The starting design is a 116-residue nanobody (VHH) modelled against a TfoX N-terminal domain-containing protein from Alphaproteobacteria. All structures here, and all verdicts on whether a change helps or harms binding, come from computation rather than measurement.

Target sequence: MKGKWKQSPPELIAAFDAAIAGRPGVERRQMFGCPCAFLKGNMLSGLFQDQMMVRLSEADRAKASLEAAATPFAPGGRPMREYVVLPPEIVADKRKVGAWLKRAIAHVETMPAKKPPKTKDKA

Starting design: QVQLQESGGGLVQPGGSLRLSCAASGDFSSYNQMGWYRQSPGKQRELVATIDPGGNTEHVYSVKGRFTISRENAKNAWYLQMNSLKPEDTGVYYCHASLFELIESWGQGTQVTVSS

Here is the predicted structure of the unmutated complex.
């Protein structure tokens, strides 16, 4: 069936959860059915179908392309400038995926904290 | 890119019903949230309802039990069934799609008027 959403494989979810576990300030969220990780309200990483994306500085995106064969995160052909997709061999290696998440955390740490919505309804 | 077009707005008496439709041109399978927002004159645009690719829905308090969001993937479309309409539901209704907080697309809006 064309256009069907692919759920992230359980092994990908487990690798993602293990890679973000225990990192100070990192919040795991489920956004629109997708696991993702935030630091002070800024997204640093997430899962989109079978892909793990990470938010990196320009310098670290260049390193990821050259050293890890990372590719732009480009759902529907539209690249998200700050994000790259880690290839499966990186994601499967706990040390390597952890190192790239550390770089993503360092990048997002330099950003201002996001403010909560001011008109949010209360239950 | 993805373009969104609303239809189904109009003038209706209190207690009446309308069904809004959003047709997407292009492949919106790259988005992971679809929804409806509304805006009354002089007020901020507010969320009404959302639906994700897994079919999970969320509705704001003021419309729970009266409005239902749904989708039809084969037609690249989602809908808002609006029942038991009240004058306070009057406003411009926008369909919306997003990929996390990264990108979003908006329709042009369709007017819903509930005469008191």
């Amino acid at each position: 069936m064309k256009g069907k959403w692919k759920q992230s494989p359980p092994e990908l979810i487990a690798a993602f959860d293990a890679a973000i576990a225990g990192r100070p300030g990192v919040e795991r969220r489920q956004m629109f059915g997708c696991p993702c990780a935030f630091l002070k309200g800024n997204m640093l990483s997430g899962l989109f179908q079978d892909q793990m994306m990470v938010r990196l500085s320009e310098a670290d995106r260049a390193k990821a392309s050259l050293e890890a064969a990372a590719t732009p995160f480009a759902p529907g052909g539209r690249p998200m400038r700050e994000y790259v997709v880690l290839p499966p061999e990186i994601v499967a290696d706990k040390r390597k995926v952890g190192a790239w998440l550390k770089r993503a955390i360092a990048h997002v740490e330099t950003m201002p904290a996001k403010k909560p919505p001011k008109t949010k309804d209360k239950a | 890119q993805v373009q969104l077009q609303e239809s189904g707005g109009g003038l209706v008496q209190p207690g009446g019903s309308l069904r809004l439709s959003c047709a997407a041109s292009g492949d919106f399978s790259s988005y992971n949230q679809m929804g409806w927002y509304r805006q009354s004159p002089g007020k901020q645009r507010e969320l009404v309802a959302t639906i994700d690719p897994g079919g999970n829905t969320e509705h704001v308090y003021s419309v729970k039990g009266r409005f239902t969001i749904s989708r039809e993937n084969a037609k690249n479309a989602w809908y808002l069934q609006m029942n038991s309409l009240k004058p306070e539901d009057t406003g411009v209704y926008y369909c919306h799609a997003s990929l996390f907080e990264l990108i979003e697309s908006w329709g042009q809006g369709t007017q819903v008027t509930v005469s008191s």

Numbering runs sequentially along each chain, not by an antibody scheme. The binder's CDR3 lies across a largely hydrophobic face. Its Phe100 sits among target Met31, Cys34, Met43, Phe48 and Met53, while Leu99 meets target Phe48, Pro75 and Met80, and Leu102 meets target Met43, Met80 and Tyr83. Binder Glu101 forms a salt bridge with target Lys114, and binder Ile103 rests against target Arg78 and Met80. CDR1 and CDR2 cover target Trp5 and Phe32, with CDR1 also reaching Cys34 and Pro75.

Each variant is built on the best design so far, the incumbent, and compared with it.

## Variant 1

Asn32→Val in CDR1 ranks worse than the starting design. The binder's asparagine lies against target Trp5, Phe32 and Cys34, whereas with valine the model finds no reliable placement. Although these neighbours are nonpolar, a side chain that branches close to the backbone may fit poorly or disturb the loop.

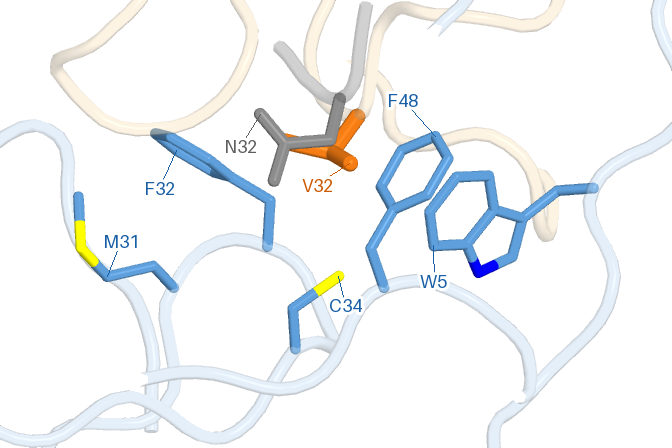
Binder Asn32→Val near target Trp5, Phe32 and Cys34, with the old side chain gray, the new one orange and target residues blue. Here and below, any dashes link polar atoms that lie close in one sampled model; only those that persist from model to model count as bonds in the text.

## Variant 2

Tyr31→His, also in CDR1, scores below the incumbent. The tyrosine only grazes target Trp5, yet the binding mode becomes uncertain without it. So marginal a contact does not explain the loss; the larger ring may help shape the loop.

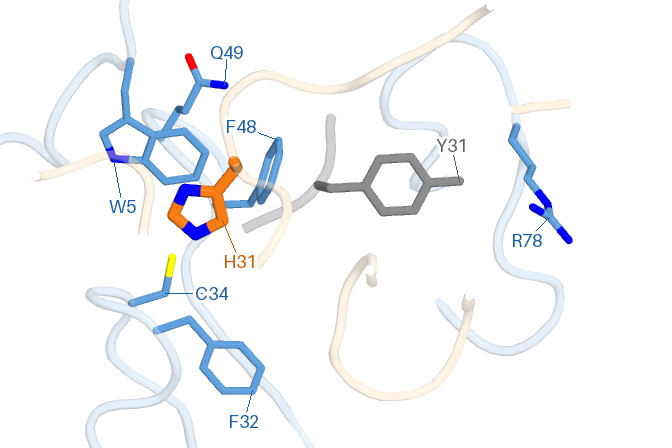
Tyr31→His, laid onto the earlier pose, with target Trp5, Phe48 and Gln49.

## Variant 3

Tyr31→Gln/Gln33→Leu ranks far worse, and no dependable pose emerges. One substitution removes the ring that brushes target Trp5, and the other puts a branched hydrocarbon where glutamine meets target Phe32. Replacing binder Tyr31 has already proved costly, but either change could contribute.

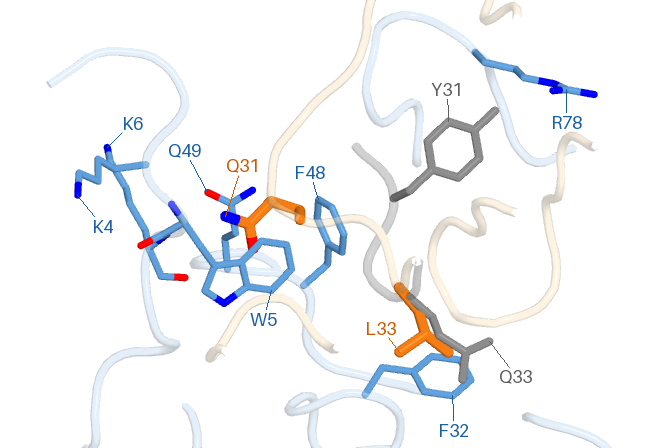
Tyr31→Gln/Gln33→Leu, superposed on the earlier pose, with target Trp5 and Phe32.

## Variant 4

With Asn32→Met/Ile103→Asn, the binder is much less likely to bind, by the model. Methionine is longer than the asparagine beside target Trp5, Phe32 and Cys34, while CDR3 gives up the isoleucine lying on target Arg78 and Met80. The complex is too uncertain to show which matters more.

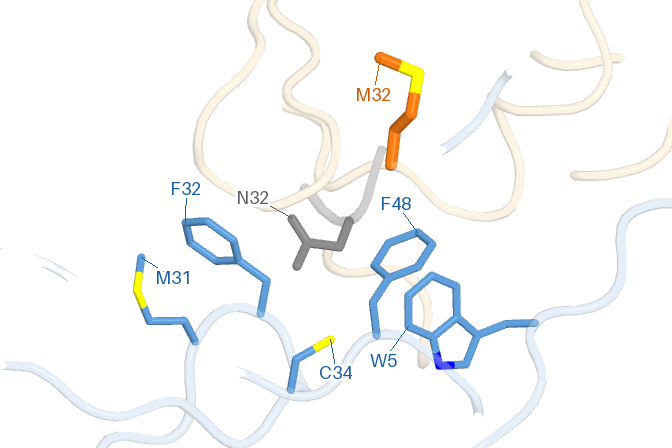
Asn32→Met, laid onto the earlier pose, near target Trp5, Phe32 and Cys34.

## Variant 5

Leu99→Tyr/Phe100→Trp scores far below the incumbent and leaves the binder without a convincing position. Both substitutions enlarge CDR3 residues and add polar groups where the originals nestle against target Phe48 and several methionines. Overfilling this surface is a plausible cause, though neither substitution is tested alone.

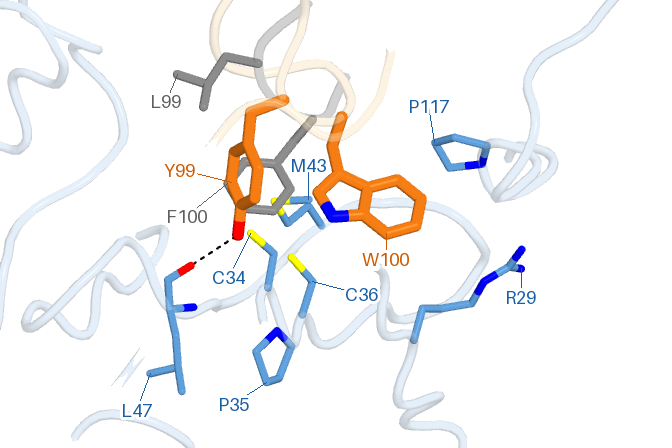
Leu99→Tyr/Phe100→Trp with target Cys34, Cys36, Met43 and Leu47.

## Variant 6

Ser29→Lys/Asn32→Met ranks far worse, with no trustworthy pose. The serine lightly touches target Gly3, Trp5, Phe48 and Gln49, and lysine brings a positive charge near the target's lysine-rich N-terminus, where it could be repelled. Methionine at binder position 32, shared with variant 4, is also a suspect.

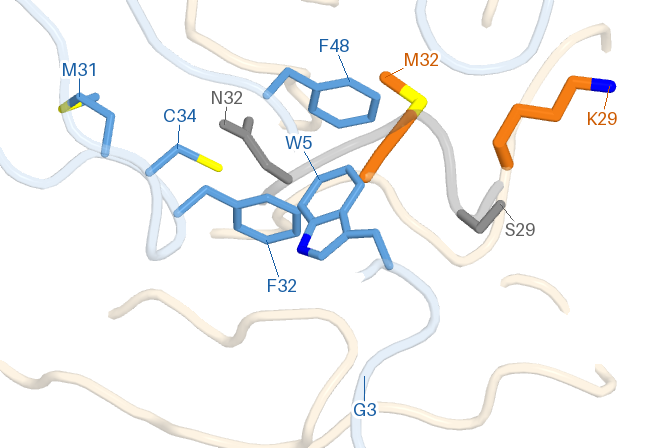
Ser29→Lys/Asn32→Met with target Gly3, Trp5, Phe32 and Cys34.

## Variant 7

Glu58→His/Ile103→Tyr ranks better and becomes the incumbent. Binder position 58, in CDR2, makes no persistent target contact with either side chain. Tyrosine at 103 gives up the isoleucine's contact with target Met80, but lies against target Arg78 and hydrogen-bonds to it. A polar partner for that arginine is the more visible explanation, although an indirect effect of the histidine cannot be excluded.

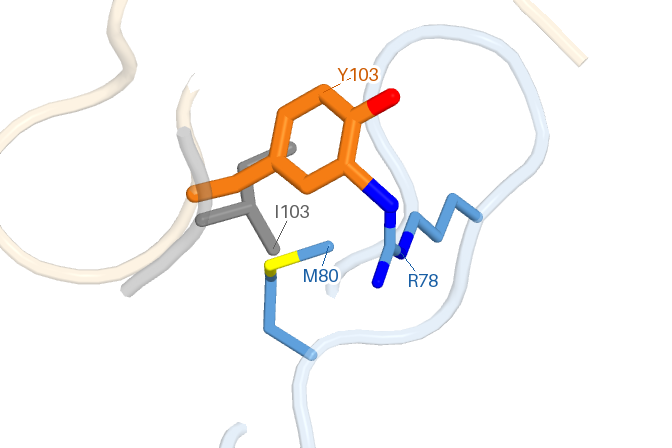
Ile103→Tyr beside target Arg78 and Met80.

## Variant 8

Gln33→Arg in CDR1 makes the design more likely to bind, by the model, and is carried forward. Like the glutamine, the arginine lies on target Phe32, and its flat, charged tip may suit an aromatic face. Elsewhere, binder Phe100 adds target Cys36 to its neighbours, and binder Glu101 rests on target Met31, as it does in the starting design. The benefit may therefore partly reflect better seating of CDR3.

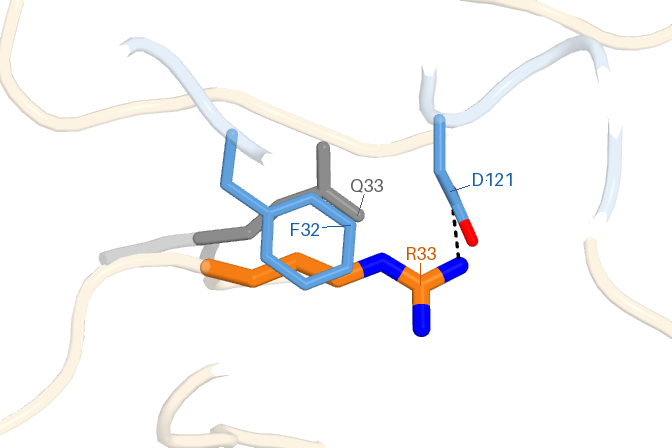
Gln33→Arg with target Phe32 and Asp121.

## Variant 9

Ser29→Tyr scores far below the incumbent. By this stage the serine sits against target Gly3 and makes a backbone hydrogen bond to target Gln49; tyrosine loses both and merely skims target Phe48 and Gln49. The surrounding contacts rearrange: binder Asp27 reaches target Gly76, and binder Phe28 and Met34 replace Asn32 on target Trp5. The loop apparently cannot house this side chain in its previous arrangement.

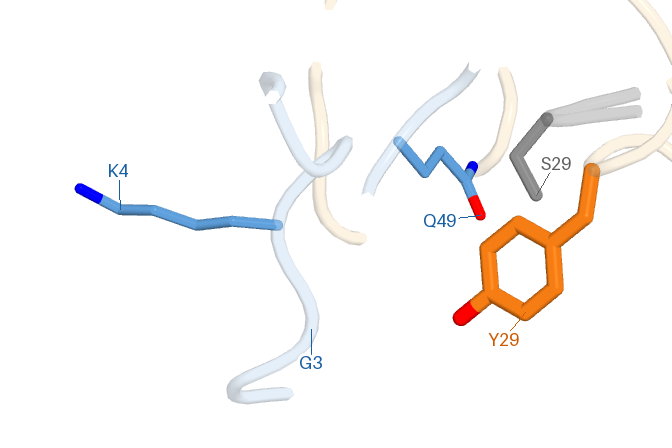
Ser29→Tyr near target Gly3, Lys4 and Gln49.

## Variant 10

Ser29→Tyr/Phe100→Tyr also ranks far worse, this time without a credible pose. Besides repeating the CDR1 substitution, it introduces a hydroxyl into the target's methionine- and cysteine-lined pocket, where hydrogen-bond partners are probably scarce. Since Ser29→Tyr is very costly alone, the result says little about position 100.

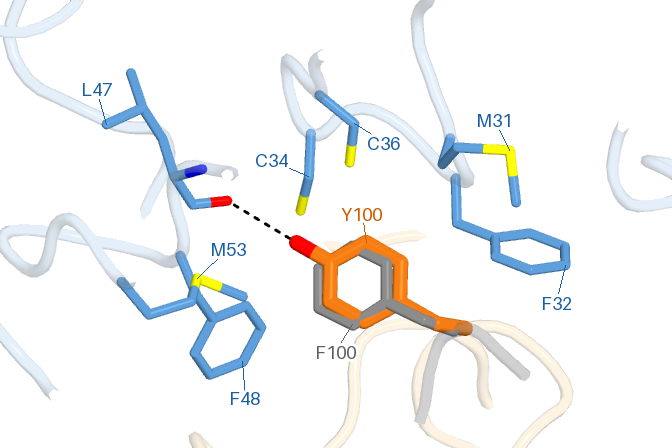
Phe100→Tyr among target Met31, Cys34, Cys36, Phe48 and Met53.

## Variant 11

The model rates Ser30→Tyr/Asn32→Tyr as much less likely to bind and cannot settle on a placement. Binder Ser30 normally rests on target Pro75, and binder Asn32 on target Trp5, Phe32 and Cys34. Large rings in place of these compact side chains may crowd CDR1 off the surface.

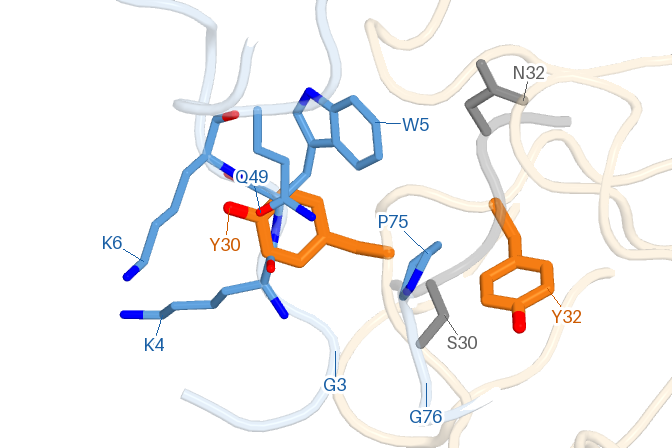
Ser30→Tyr/Asn32→Tyr, laid onto the earlier pose, with target Trp5, Pro75 and Gly76.

## Variant 12

Asp27→Gln/Leu102→Asp ranks worse. Where binder Asp27 just reaches target Gly3, the glutamine lies on target Gly76 and hydrogen-bonds to its backbone. In CDR3, however, the leucine's packing on target Met43, Met80 and Tyr83 dwindles to a faint touch on Met80. Binder Phe100 also trades target Phe48 for Met80, and binder Asn32 leaves target Trp5. A carboxylate on this hydrophobic patch probably costs more than the new bond returns.

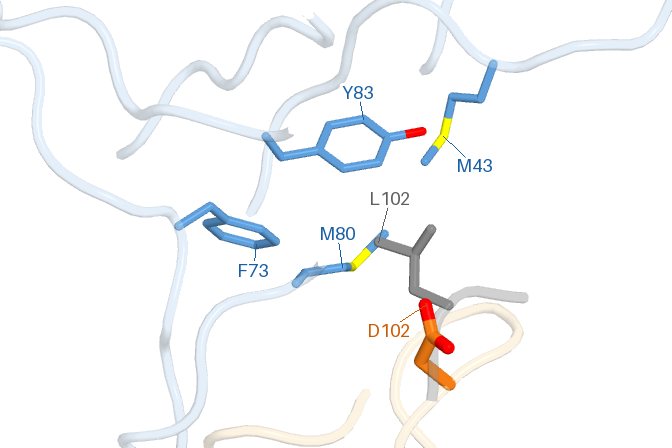
Leu102→Asp with target Met43, Phe73, Met80 and Tyr83.

## Variant 13

Phe100→Leu/Tyr103→Ile scores far below the incumbent, and the pose is no longer well defined. Leucine is hydrophobic but may leave part of the phenylalanine's pocket empty, while isoleucine replaces the ring lying on target Arg78. Because the starting design docks with Ile103, suspicion falls mainly on the leucine.

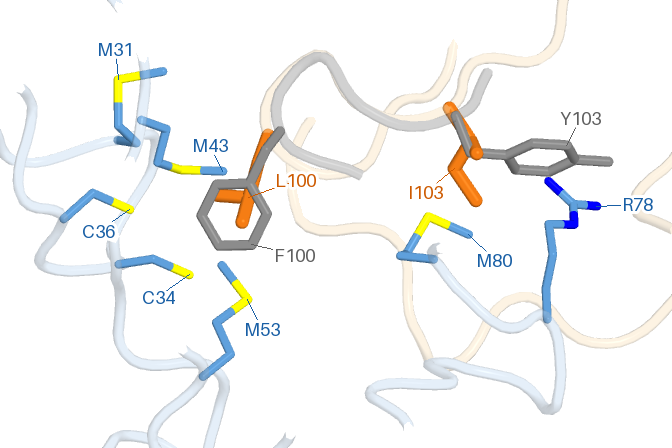
Phe100→Leu/Tyr103→Ile with target Met31, Met43, Met53 and Arg78.

## Variant 14

For Phe28→Arg/Phe100→Tyr, the ranking is far worse and the placement unresolved. Binder Phe28 hardly contacts target Gly3, whereas binder Phe100 is surrounded by nonpolar target side chains. Burying a hydroxyl there is again a reasonable concern, but the arginine could also unsettle CDR1 or repel the basic target N-terminus.

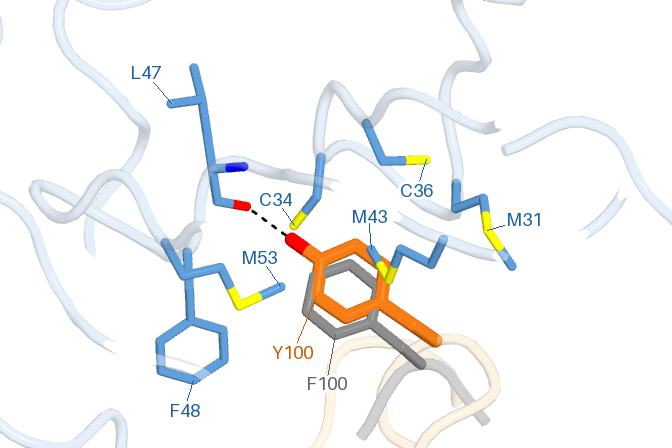
Phe100→Tyr with target Met31, Cys36, Met43, Phe48 and Met53.

## Variant 15

Ser30→Val/Tyr103→Asp scores above the incumbent and replaces it. Valine keeps the serine's contact with target Pro75 and extends to Gly76, a small nonpolar group on an apparently shallow surface. Aspartate turns the tyrosine's packing on target Arg78 into a salt bridge and also touches target Met80, while binder Leu102 gains target Phe73. Both changes look complementary, and their contributions cannot be separated.

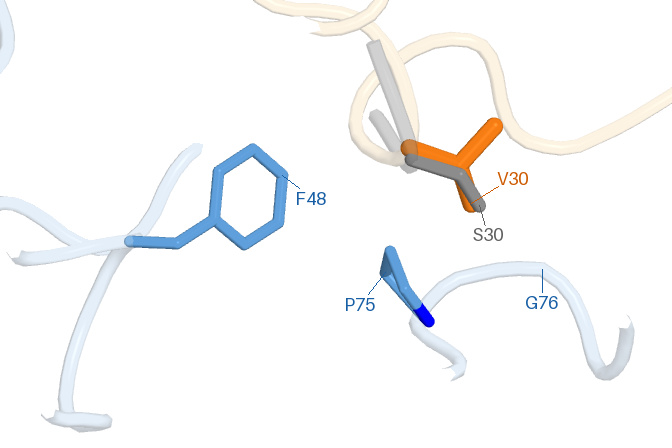
Ser30→Val beside target Phe48, Pro75 and Gly76.

## Variant 16

Phe28→Ile/Ser29→Phe ranks better, and both substitutions are kept. Binder position 28 goes from a glancing contact with target Gly3 to no lasting contact. Phenylalanine at 29 preserves the serine's packing on target Gly3 and Trp5 and its backbone hydrogen bond to target Gln49, and adds target Lys4. The contrast with Ser29→Tyr could reflect the missing hydroxyl, room freed by Ile28, or the substitutions adopted in between.

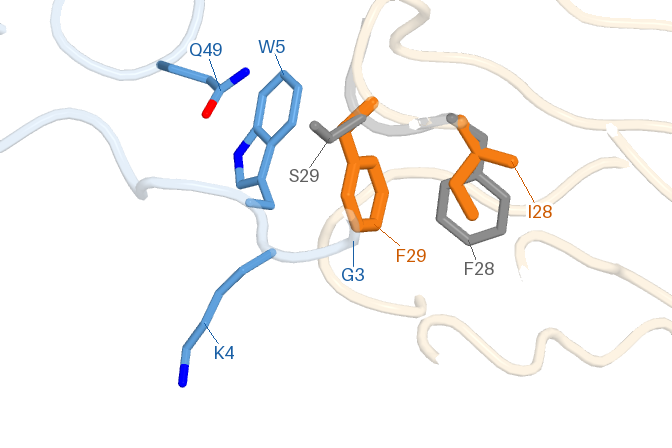
Phe28→Ile/Ser29→Phe with target Gly3, Lys4, Trp5 and Gln49.

## Variant 17

Asp27→Glu/Val30→Met is much less likely to bind, by the model, and the binder shifts position. In the incumbent, Asp27 lies against target Lys2 and hydrogen-bonds to the backbone of target Gly3; glutamate holds no stable contact. Methionine moves from the valine's site on target Pro75 and Gly76 to target Met43, and binder Glu101 loses target Met31. Either longer side chain may be incompatible with the close fit of CDR1.

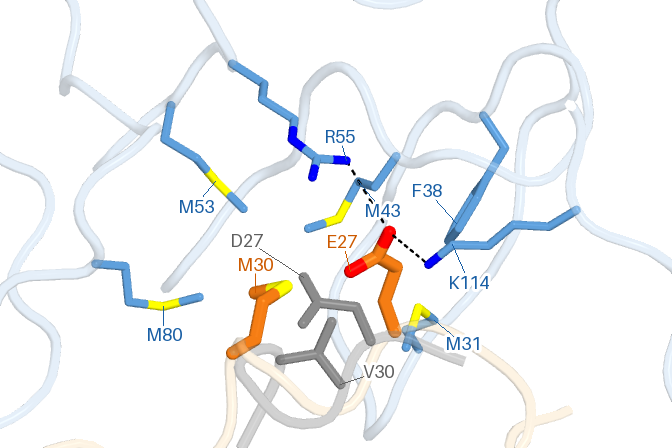
Asp27→Glu/Val30→Met, with the old binder laid onto the new pose, near target Met31, Met43 and Met80.

## The resulting design and what the target favors

The best design overall is variant 16, which carries Phe28→Ile/Ser29→Phe/Ser30→Val/Gln33→Arg/Glu58→His/Ile103→Asp. It ranks far better than the starting design, and its interface is predicted with confidence.

Final design: QVQLQESGGGLVQPGGSLRLSCAASGDIFVYNRMGWYRQSPGKQRELVATIDPGGNTHHVYSVKGRFTISRENAKNAWYLQMNSLKPEDTGVYYCHASLFELDESWGQGTQVTVSS

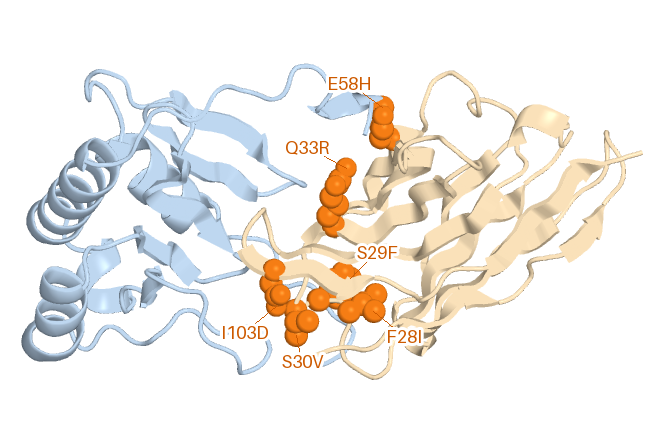
The whole final complex, with the target pale blue, the binder pale orange and side chains that differ from the start as orange spheres.

The predictions favor a hydrophobic CDR3 centre with acidic residues alongside. Binder Phe100 fills the pocket formed by target Met31, Cys34, Cys36, Met43, Phe48 and Met53, while Leu99 and Leu102 cover the adjoining patch around target Phe73 and Met80. Every variant altering these binder residues ranks worse, though each carries a second substitution. Binder Glu101 and Asp103 pair with target Lys114 and Arg78.

In CDR1, the model prefers Asp27 and Phe29 along the target's N-terminus, a small nonpolar Val30 on target Pro75 and Gly76, and Arg33 on target Phe32. Of these, only the arginine's benefit is shown in isolation. Binder Tyr31 and Asn32 are best retained, and CDR2 keeps Asp52 on target Phe32 and Pro53 on target Trp5.

The predictions argue against resizing the side chain at binder position 100, adding polar groups or charge at 99, 100 or 102, placing tyrosine at 29, lengthening 27 or putting a bulky residue at 30, and replacing the compact amide at 32, even where its neighbours appear to invite a hydrophobe.